Target, DUF1292 domain-containing protein from Eubacteriales: MDGGIVMEHNPLMSFNDGLEITYSDLKHNNGEDYIILYFEKPNGKESGFNSAKLKYPGNTFSEVNGFNESEMEELMKHAAKTAPLALEFSKEDSVAEV
Starting design, an antibody Fv of heavy chain (HC) and light chain (LC), each numbered sequentially: VH: QVQLKESGPGLVAPSQSLSITCTVSGFSLTSFIVNWVRQPPGKGLEWLGMILGSGDTYYNSALKSRLSISKDNSKSQVFLKMNSLHTDDTARYYCARVKKQNIAYWGQGTTLTVSS VL: DIQMTQSPASLSASVGETVTITCRASGNLKNLVAWYQQKQGKSPQLLVYYASKLADGVPSRFSGSGSGTQYSLKINSLQPEDFGSYYCQHAAVLPYTFGGGTKLEIK

Co-folded model of the target and the binder:
Amino acid sequence: MDGGIVMEHNPLMSFNDGLEITYSDLKHNNGEDYIILYFEKPNGKESGFNSAKLKYPGNTFSEVNGFNESEMEELMKHAAKTAPLALEFSKEDSVAEV
Amino acid sequence: QVQLKESGPGLVAPSQSLSITCTVSGFSLTSFIVNWVRQPPGKGLEWLGMILGSGDTYYNSALKSRLSISKDNSKSQVFLKMNSLHTDDTARYYCARVKKQNIAYWGQGTTLTVSS
Amino acid sequence: DIQMTQSPASLSASVGETVTITCRASGNLKNLVAWYQQKQGKSPQLLVYYASKLADGVPSRFSGSGSGTQYSLKINSLQPEDFGSYYCQHAAVLPYTFGGGTKLEIK
């Protein structure tokens, strides 16, 4: 069994300030392997969350909701440290064991 | 089958440097993460760091200034280097491969003694 | 860094008993917790990952549970081969850390 469980938002990291980072399964487009990192953080308002997506490699943010420029800079710092790790996990999740 | 085997100097004087080699088989270092973990005699496990298939490295915060992890993909070897050794660096050192974000395949470990 | 507190540090039990080992964390681990068994003189072996999933070949008498900041490993009906040391580990944020360990001894 190649790993058994496929998750759309695989756990990666959680922070004490409420920021959560998850990652997609490995994706393929035009010969490119990539993942999406998902960022979510409570916004301090009733039932509200800030969110963003980041395509890695390439570091392209999309679907940004609620984060300001300073917060987006912090998300990029987190991504620089964690996205390579998430990509490796996604590749390992997709490979059959010998 | 997945195998990892550590080899190192056994005995090193304080203030000197350590180099341990992890030789792997049954998988490619370009595709899998390797961790380093140590265990002092009679004590628990301590995560030292890891190297990704890409070559990116991450380290234990307390040891980061003294640690270096590198590899040679073509030789299937991962290297752990540690500077400025103390007697409390005496431990069994393991390399291990990750599976599902967890350390699943462990080497047998190699003992380092730091003594005058 | 997330700190892990594992308890008890040591535990004596008889074959056939049920024991529980606990880890508490200084932050939410989101079930990114693994449990390892280490028999004397041997390398650690993965027992449980993602808090509650059994690694391949691990007997069903082992189970993991928990959420948030507290996680447990339970061993039902202890067998002679279960004696040894147990460690929790988190992978919720870098750096990863192990709990201090629990030595399970035969009574």

Structures and outcomes alike are computed here, never measured, so take every effect on binding as a model's reasonable guess.

## Mutant 1: HC I33H

Problem: Start from the starting design, which is our first working design. Does I33H, in CDR-H1 of HC, improve predicted complementarity with the target?

Solution: No, predicted binding worsens, and the working design stays as it is. HC Ile33 packs against target Glu88, Phe89 and Glu92, and its backbone hydrogen-bonds to Glu92. The model cannot place His33 with confidence, so its new contacts are unknown. A likely reason is polarity: histidine is a poorer partner for Phe89 than greasy isoleucine.

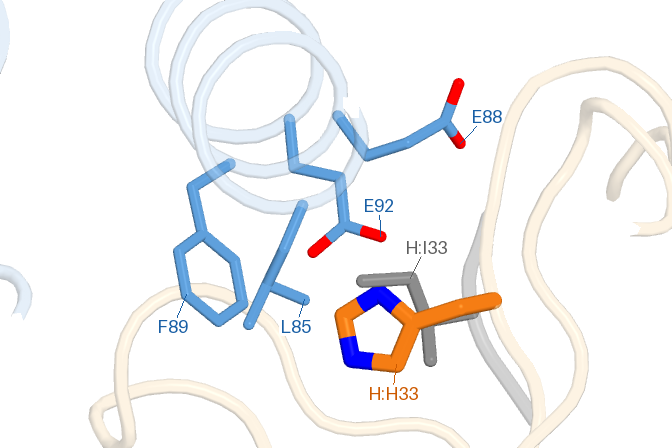
HC I33H laid onto the earlier design's pose, with target Leu85, Glu88, Phe89 and Glu92; the old side chain is gray, the new one orange and the target blue. Throughout, dashed lines are the polar contacts of just the one model drawn; the discussion ignores those that don't recur across predictions.

## Mutant 2: HC F32G and HC Y58K

Problem: Now make two changes in HC at once, F32G in CDR-H1 and Y58K in CDR-H2. Could the pair boost the binder's predicted affinity for the target?

Solution: No, it likely reduces binding, and neither change is kept. HC Phe32 packs on target Glu92, while HC Tyr58 packs on target Lys81 and hydrogen-bonds to its backbone. Neither new residue is placed reliably. Glycine has no side chain to replace the phenylalanine, and Lys58 may bring a positive charge close to the like charge of Lys81. The pair was tried together, so the blame cannot be divided.

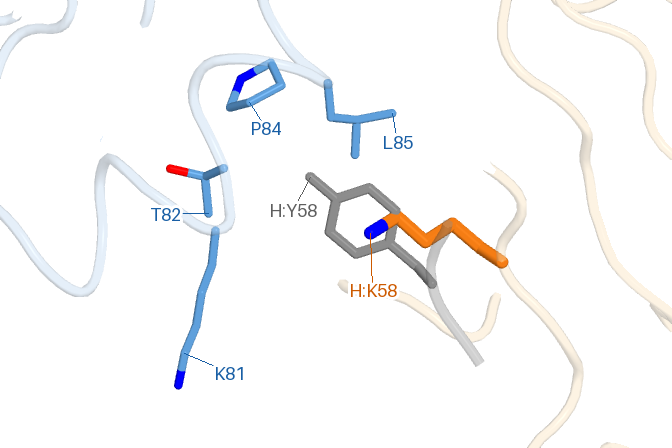
HC Y58K, with target Lys81, Thr82, Pro84 and Leu85.

## Mutant 3: LC Y50M

Problem: What does Y50M, in CDR-L2 of LC, do to predicted binding?

Solution: Nothing notable; predicted binding holds steady and the working design is unchanged. LC Tyr50 packs on target Pro11, and Met50 makes no lasting contact with the target. Elsewhere, HC Lys100 picks up target Glu97 as HC Phe32 lets go of Glu92. Perhaps the tyrosine's single contact is worth little here, or the shifts elsewhere offset its loss.

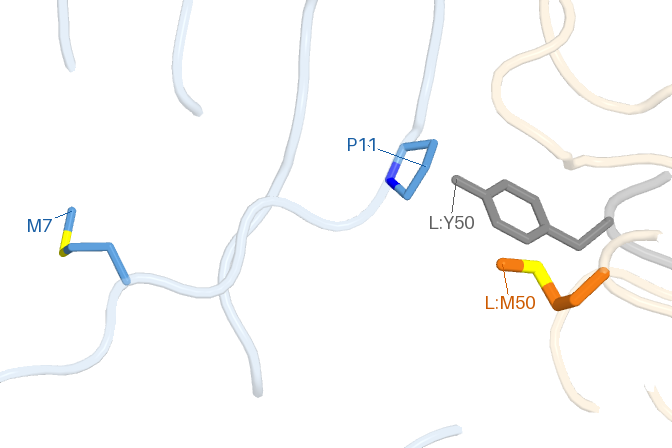
LC Y50M, with target Met7 and Pro11.

## Mutant 4: HC V98K

Problem: HC Val98 sits in CDR-H3. What is the expected affinity change for the V98K variant?

Solution: A decrease, so valine stays in the working design. HC Val98 only grazes target Phe89 and Glu92, and the model offers no trustworthy position for Lys98. One might hope that lysine would pair with Glu92. The predicted loss suggests instead that a long, charged side chain is poorly suited to a spot beside Phe89.

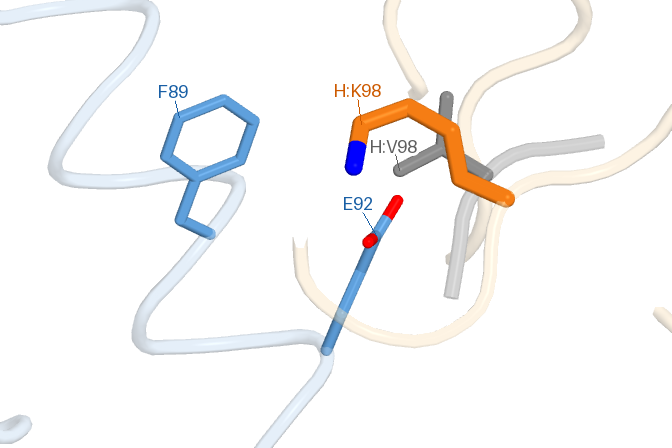
HC V98K, with target Phe89 and Glu92.

## Mutant 5: HC S54V and LC V93N

Problem: Pair S54V in CDR-H2 of HC with V93N in CDR-L3 of LC. Is there any predicted binding benefit?

Solution: Yes, a large predicted benefit, and both changes enter the working design. LC Val93 brushes target Met13, Ser14 and Phe15; Asn93 hydrogen-bonds to the backbone of Ser14 and packs on Phe15. HC residue 54 makes the same slight contact with target Glu88 before and after, and LC Leu32 loses its packing on Leu12. The contacts point towards Asn93, whose polar side chain can hydrogen-bond where valine's cannot, but no variant separates the two changes.

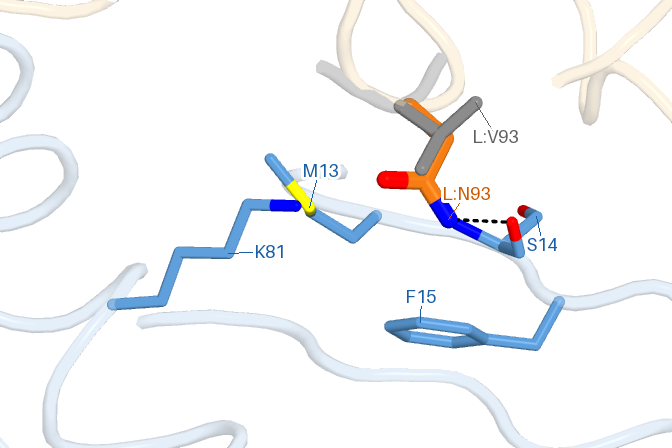
LC V93N, with target Met13, Ser14, Phe15 and Lys81.

## Mutant 6: HC Y58N and LC G27Q

Problem: Does Y58N in CDR-H2 of HC, joined by G27Q in CDR-L1 of LC, improve predicted complementarity with the target?

Solution: No, predicted binding is about unchanged, and the working design keeps Tyr58 and Gly27. HC Asn58 gives up both the packing on target Lys81 and the hydrogen bond to its backbone. LC Gly27 barely meets target Asn16, whereas Gln27 hydrogen-bonds to the backbones of Ser14 and Asn16 and packs on Phe15 and Asn16. The gain may offset the loss, or both may be small; the pair cannot tell us which.

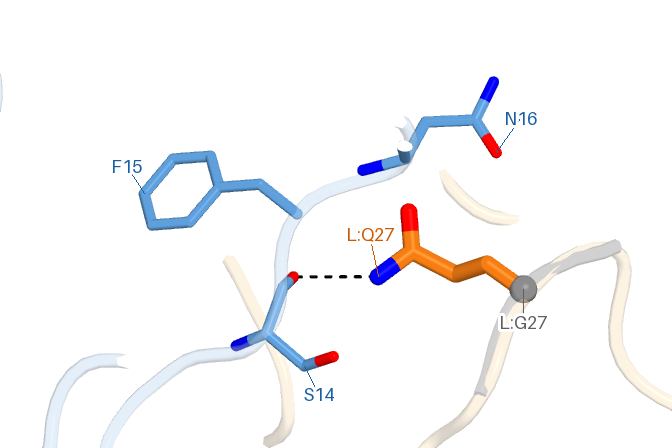
LC G27Q, with target Ser14, Phe15 and Asn16.

## Mutant 7: HC V54K and LC L32Y

Problem: Could V54K in CDR-H2 of HC, together with L32Y in CDR-L1 of LC, boost predicted affinity for the target?

Solution: No, the pair likely reduces binding, so both are dropped. Yet LC Tyr32 looks busier than Leu32: it adds target Leu12 and Met13 to the packing on Pro11, and hydrogen-bonds to the backbone of Leu12. HC Lys54 touches target Glu88 as lightly as Val54 did, despite its opposite charge, and LC Lys30 loses its packing on Glu20. These contacts do not explain the drop.

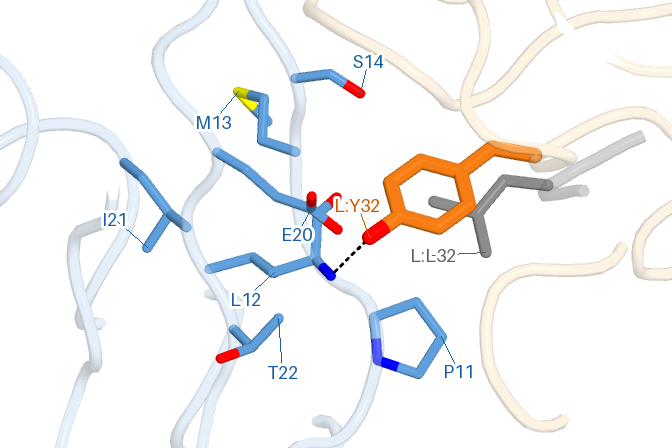
LC L32Y, with target Pro11, Leu12, Met13, Ser14, Glu20, Ile21 and Thr22.

## Mutant 8: HC K99G

Problem: What does K99G, in CDR-H3 of HC, do to predicted binding?

Solution: It weakens predicted binding severely, and Lys99 remains. In the working design this lysine lightly touches target Glu92 and Glu97; Gly99 keeps only the touch on Glu92. So small a change in contact hardly accounts for so large a drop. One possibility is that glycine, lacking a side chain, leaves the loop too flexible.

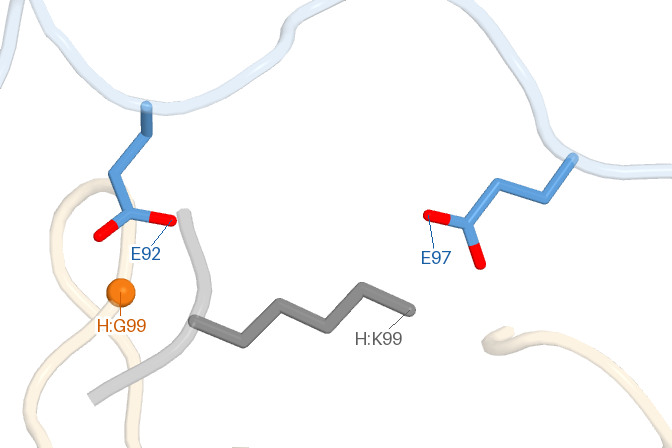
HC K99G, with target Glu92 and Glu97.

## Mutant 9: LC K30R

Problem: LC Lys30 lies in CDR-L1. What is the expected affinity change for the K30R variant?

Solution: None to speak of, and the working design keeps its lysine. Both side chains pack on target Glu20 and form a salt bridge with it; Arg30 also reaches Ser14. The swap keeps the positive charge, which probably explains why so little changes.

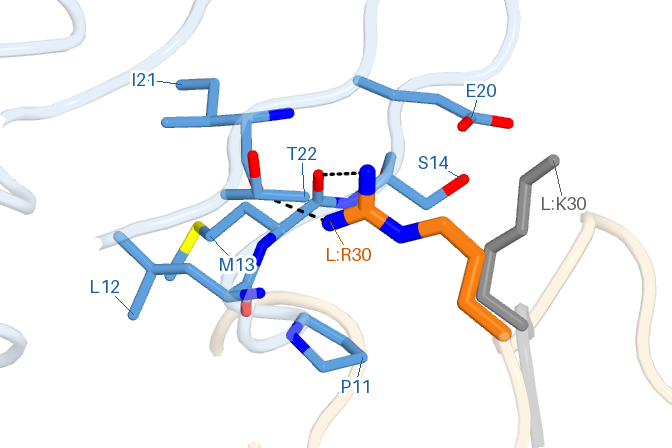
LC K30R, with target Pro11, Leu12, Met13, Ser14, Glu20, Ile21 and Thr22.

## Mutant 10: HC K99S and LC L94F

Problem: Combine K99S in CDR-H3 of HC with L94F in CDR-L3 of LC. Is there any predicted binding benefit?

Solution: Yes, a clear predicted benefit, and the working design takes on both. HC Ser99 still touches target Glu92 lightly but no longer meets Glu97. LC Phe94 keeps the packing on target Met13 while losing Leu94's contact with Lys81. Elsewhere, the backbone of HC Val54 gains a hydrogen bond to Glu88, and LC Lys30 loses its salt bridge with Glu20. Phenylalanine's larger greasy surface may suit Met13, but the credit belongs to the pair.

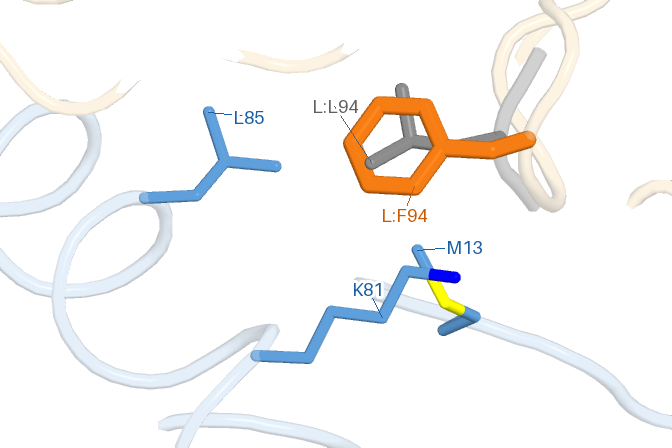
LC L94F, with target Met13, Lys81 and Leu85.

## Mutant 11: LC N28Q and LC F94V

Problem: Does N28Q in CDR-L1, made with F94V in CDR-L3, both in LC, improve predicted complementarity with the target?

Solution: No, predicted binding worsens greatly, and the working design keeps Asn28 and Phe94. LC Asn28 only skims target Ser14, while Phe94 packs on Met13. Neither replacement is placed with confidence. Valine is smaller and may fill the space by Met13 less well, though the longer Gln28 could share the blame.

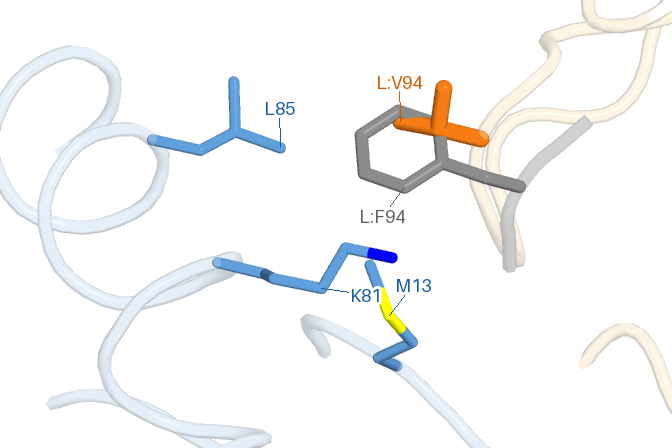
LC F94V, with target Met13, Lys81 and Leu85.

## Mutant 12: LC K30I

Problem: Return to LC residue 30 in CDR-L1. Could K30I boost the binder's predicted affinity for the target?

Solution: Yes, it likely boosts binding, and Ile30 joins the working design. LC Lys30 packs on target Glu20 alone; Ile30 packs on Pro11, Met13, Ser14 and Glu20. LC Asn28 also gains a hydrogen bond to Glu20. The change stands alone, so the predicted gain is its own, probably because a greasy side chain suits Pro11 and Met13 better than a charged one.

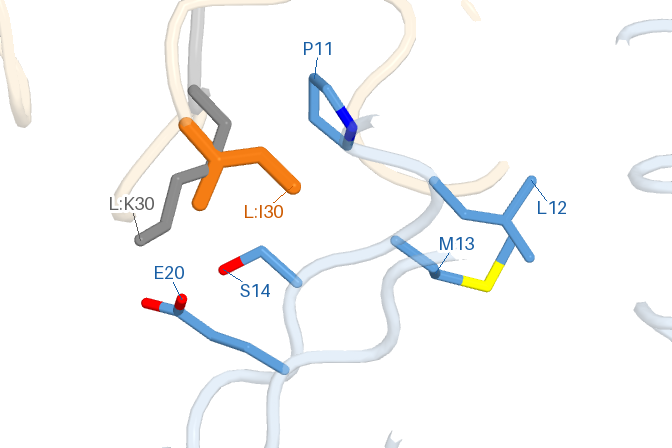
LC K30I, with target Pro11, Leu12, Met13, Ser14 and Glu20.

## Mutant 13: HC Q101K

Problem: What does Q101K, in CDR-H3 of HC, do to predicted binding?

Solution: Nothing notable; predicted binding holds about level, and Gln101 stays. Yet the contacts change completely. HC Gln101 hydrogen-bonds to target Tyr23 and to the backbone of Pro11, and packs on Tyr23 and Phe89. Lys101 abandons all of these and forms a salt bridge with Asp93, packing on it too. The new charge pairing seems to make up for what is lost.

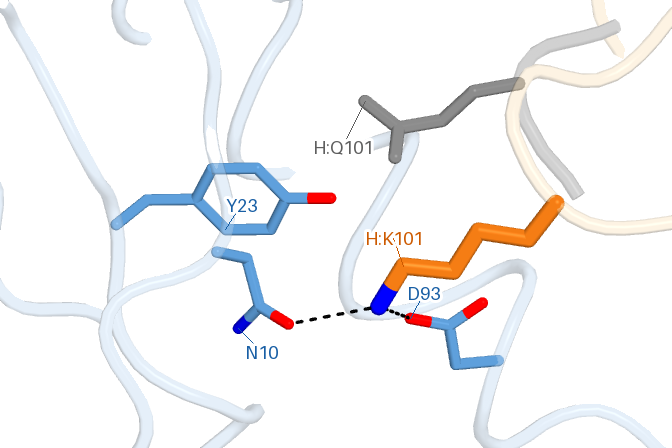
HC Q101K, the old binder laid onto the new pose, with target Asn10, Tyr23 and Asp93.

## Mutant 14: HC G53A

Problem: HC Gly53 sits in CDR-H2. What is the expected affinity change for the G53A variant?

Solution: None to speak of, so the working design keeps glycine. The backbone of residue 53 hydrogen-bonds to target Glu88 before and after. Alanine adds only a small side chain, which probably leaves that bond undisturbed.

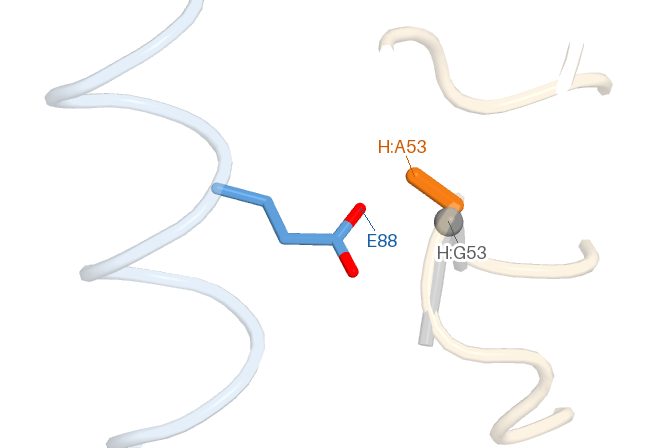
HC G53A, with target Glu88.

## Mutant 15: HC S99L

Problem: Is there any predicted binding benefit from S99L, in CDR-H3 of HC?

Solution: No real benefit, no real harm, and Ser99 remains. HC Ser99 lightly touches target Glu92; Leu99 touches Glu92 and Glu97, again only lightly. A greasy side chain probably has little to gain beside two acidic ones.

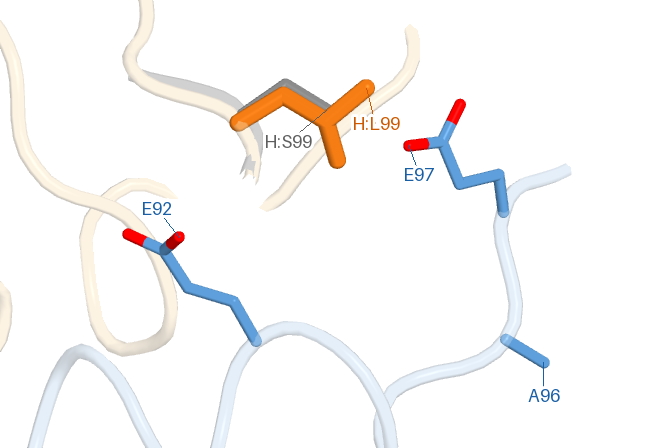
HC S99L, with target Glu92, Ala96 and Glu97.

## Mutant 16: LC Y96R

Problem: Does Y96R, in CDR-L3 of LC, improve predicted complementarity with the target?

Solution: No, predicted binding is about unchanged, and Tyr96 stays. It makes only slight contact with target Leu85 and Phe89, and Arg96 does the same while also grazing Met13. With so little contact on either side of the swap, a small effect is unsurprising.

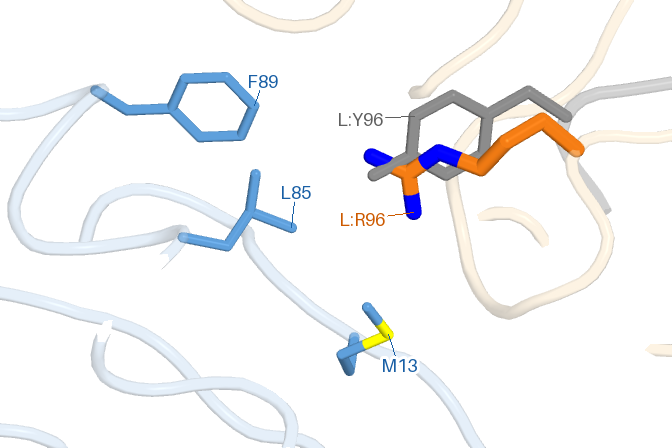
LC Y96R, with target Met13, Leu85 and Phe89.

## Mutant 17: HC F32R

Problem: Could F32R, in CDR-H1 of HC, boost the binder's predicted affinity for the target?

Solution: No, binding likely stays about level, and the working design keeps Phe32. The phenylalanine packs on target Glu92, whereas Arg32 forms a salt bridge with Glu97. Meanwhile HC Gln101 loses its hydrogen bond to the backbone of Pro11. The new charge pairing may be offset by these losses.

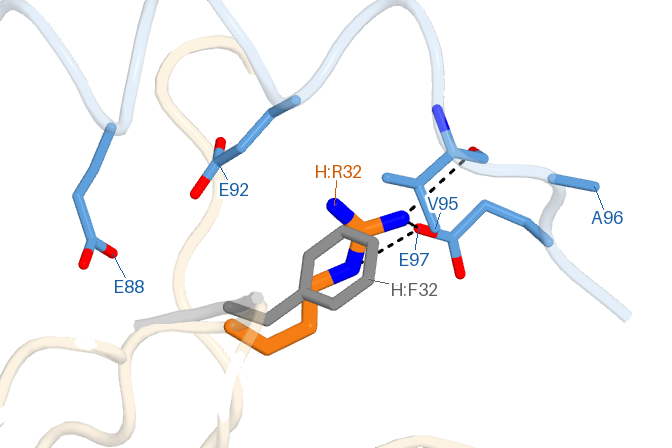
HC F32R, with target Glu88, Glu92, Val95, Ala96 and Glu97.

## Mutant 18: HC S99L and HC Q101K

Problem: Put S99L and Q101K together, both in CDR-H3 of HC. What does the pair do to predicted binding?

Solution: Nothing notable; predicted binding stays about where it was, and neither change is adopted. HC Leu99 touches target Glu92 as lightly as Ser99 did. Lys101 again trades its contacts with Pro11, Tyr23 and Phe89 for packing and a salt bridge with Asp93. The two changes show no sign of helping each other.

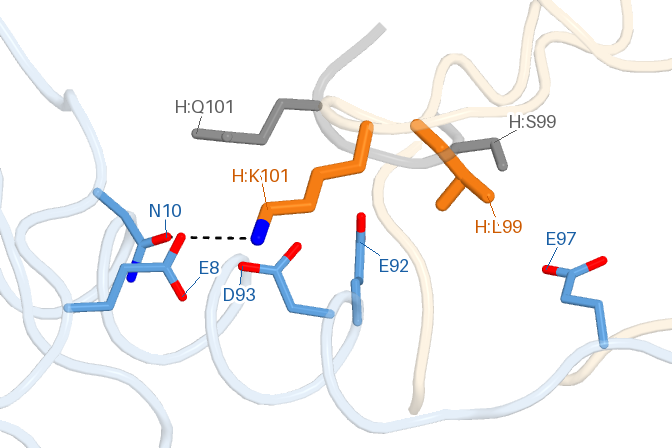
HC S99L and Q101K, the old binder laid onto the new pose, with target Glu8, Asn10, Glu92, Asp93 and Glu97.

## Where the working design ends

The best design overall is the one completed by LC K30I. It carries S54V and K99S in HC, and K30I, V93N and L94F in LC, and is predicted to bind far better than the starting design.

Final design: VH: QVQLKESGPGLVAPSQSLSITCTVSGFSLTSFIVNWVRQPPGKGLEWLGMILGVGDTYYNSALKSRLSISKDNSKSQVFLKMNSLHTDDTARYYCARVSKQNIAYWGQGTTLTVSS VL: DIQMTQSPASLSASVGETVTITCRASGNLINLVAWYQQKQGKSPQLLVYYASKLADGVPSRFSGSGSGTQYSLKINSLQPEDFGSYYCQHAANFPYTFGGGTKLEIK

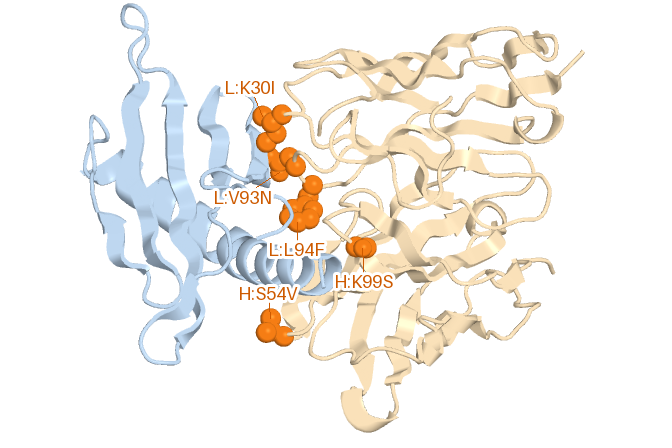
The whole final complex, target pale blue and binder pale orange, with the side chains that differ from the start as orange spheres.

## What this target wants from a binder

On the light chain, the predictions favor greasy side chains against target Pro11 and Met13. Isoleucine at LC 30 is the clearest case, since it was tested alone, while arginine there merely matched lysine. Phenylalanine at LC 94 and asparagine at LC 93, which hydrogen-bonds to the backbone of Ser14, also look favorable, though each arrived with a partner change.

On the heavy chain, the predictions favor keeping isoleucine at HC 33, near Phe89, and valine at HC 98; histidine and lysine, respectively, look worse there. Tyrosine at HC 58 holds Lys81, and lysine in its place is suspect, though it was tried only alongside F32G. At HC 99 glycine is the one to avoid, while serine and leucine both appear acceptable. Positions HC 32, 53 and 101 and LC 50 and 96 each tolerate at least one substitute.

Finally, be wary of chasing the target's acidic residues. New salt bridges from HC 32 and HC 101 bring no predicted gain, and lysine at HC 98 is predicted to hurt. Nor does a longer list of contacts guarantee a better prediction, as the pair containing LC L32Y shows.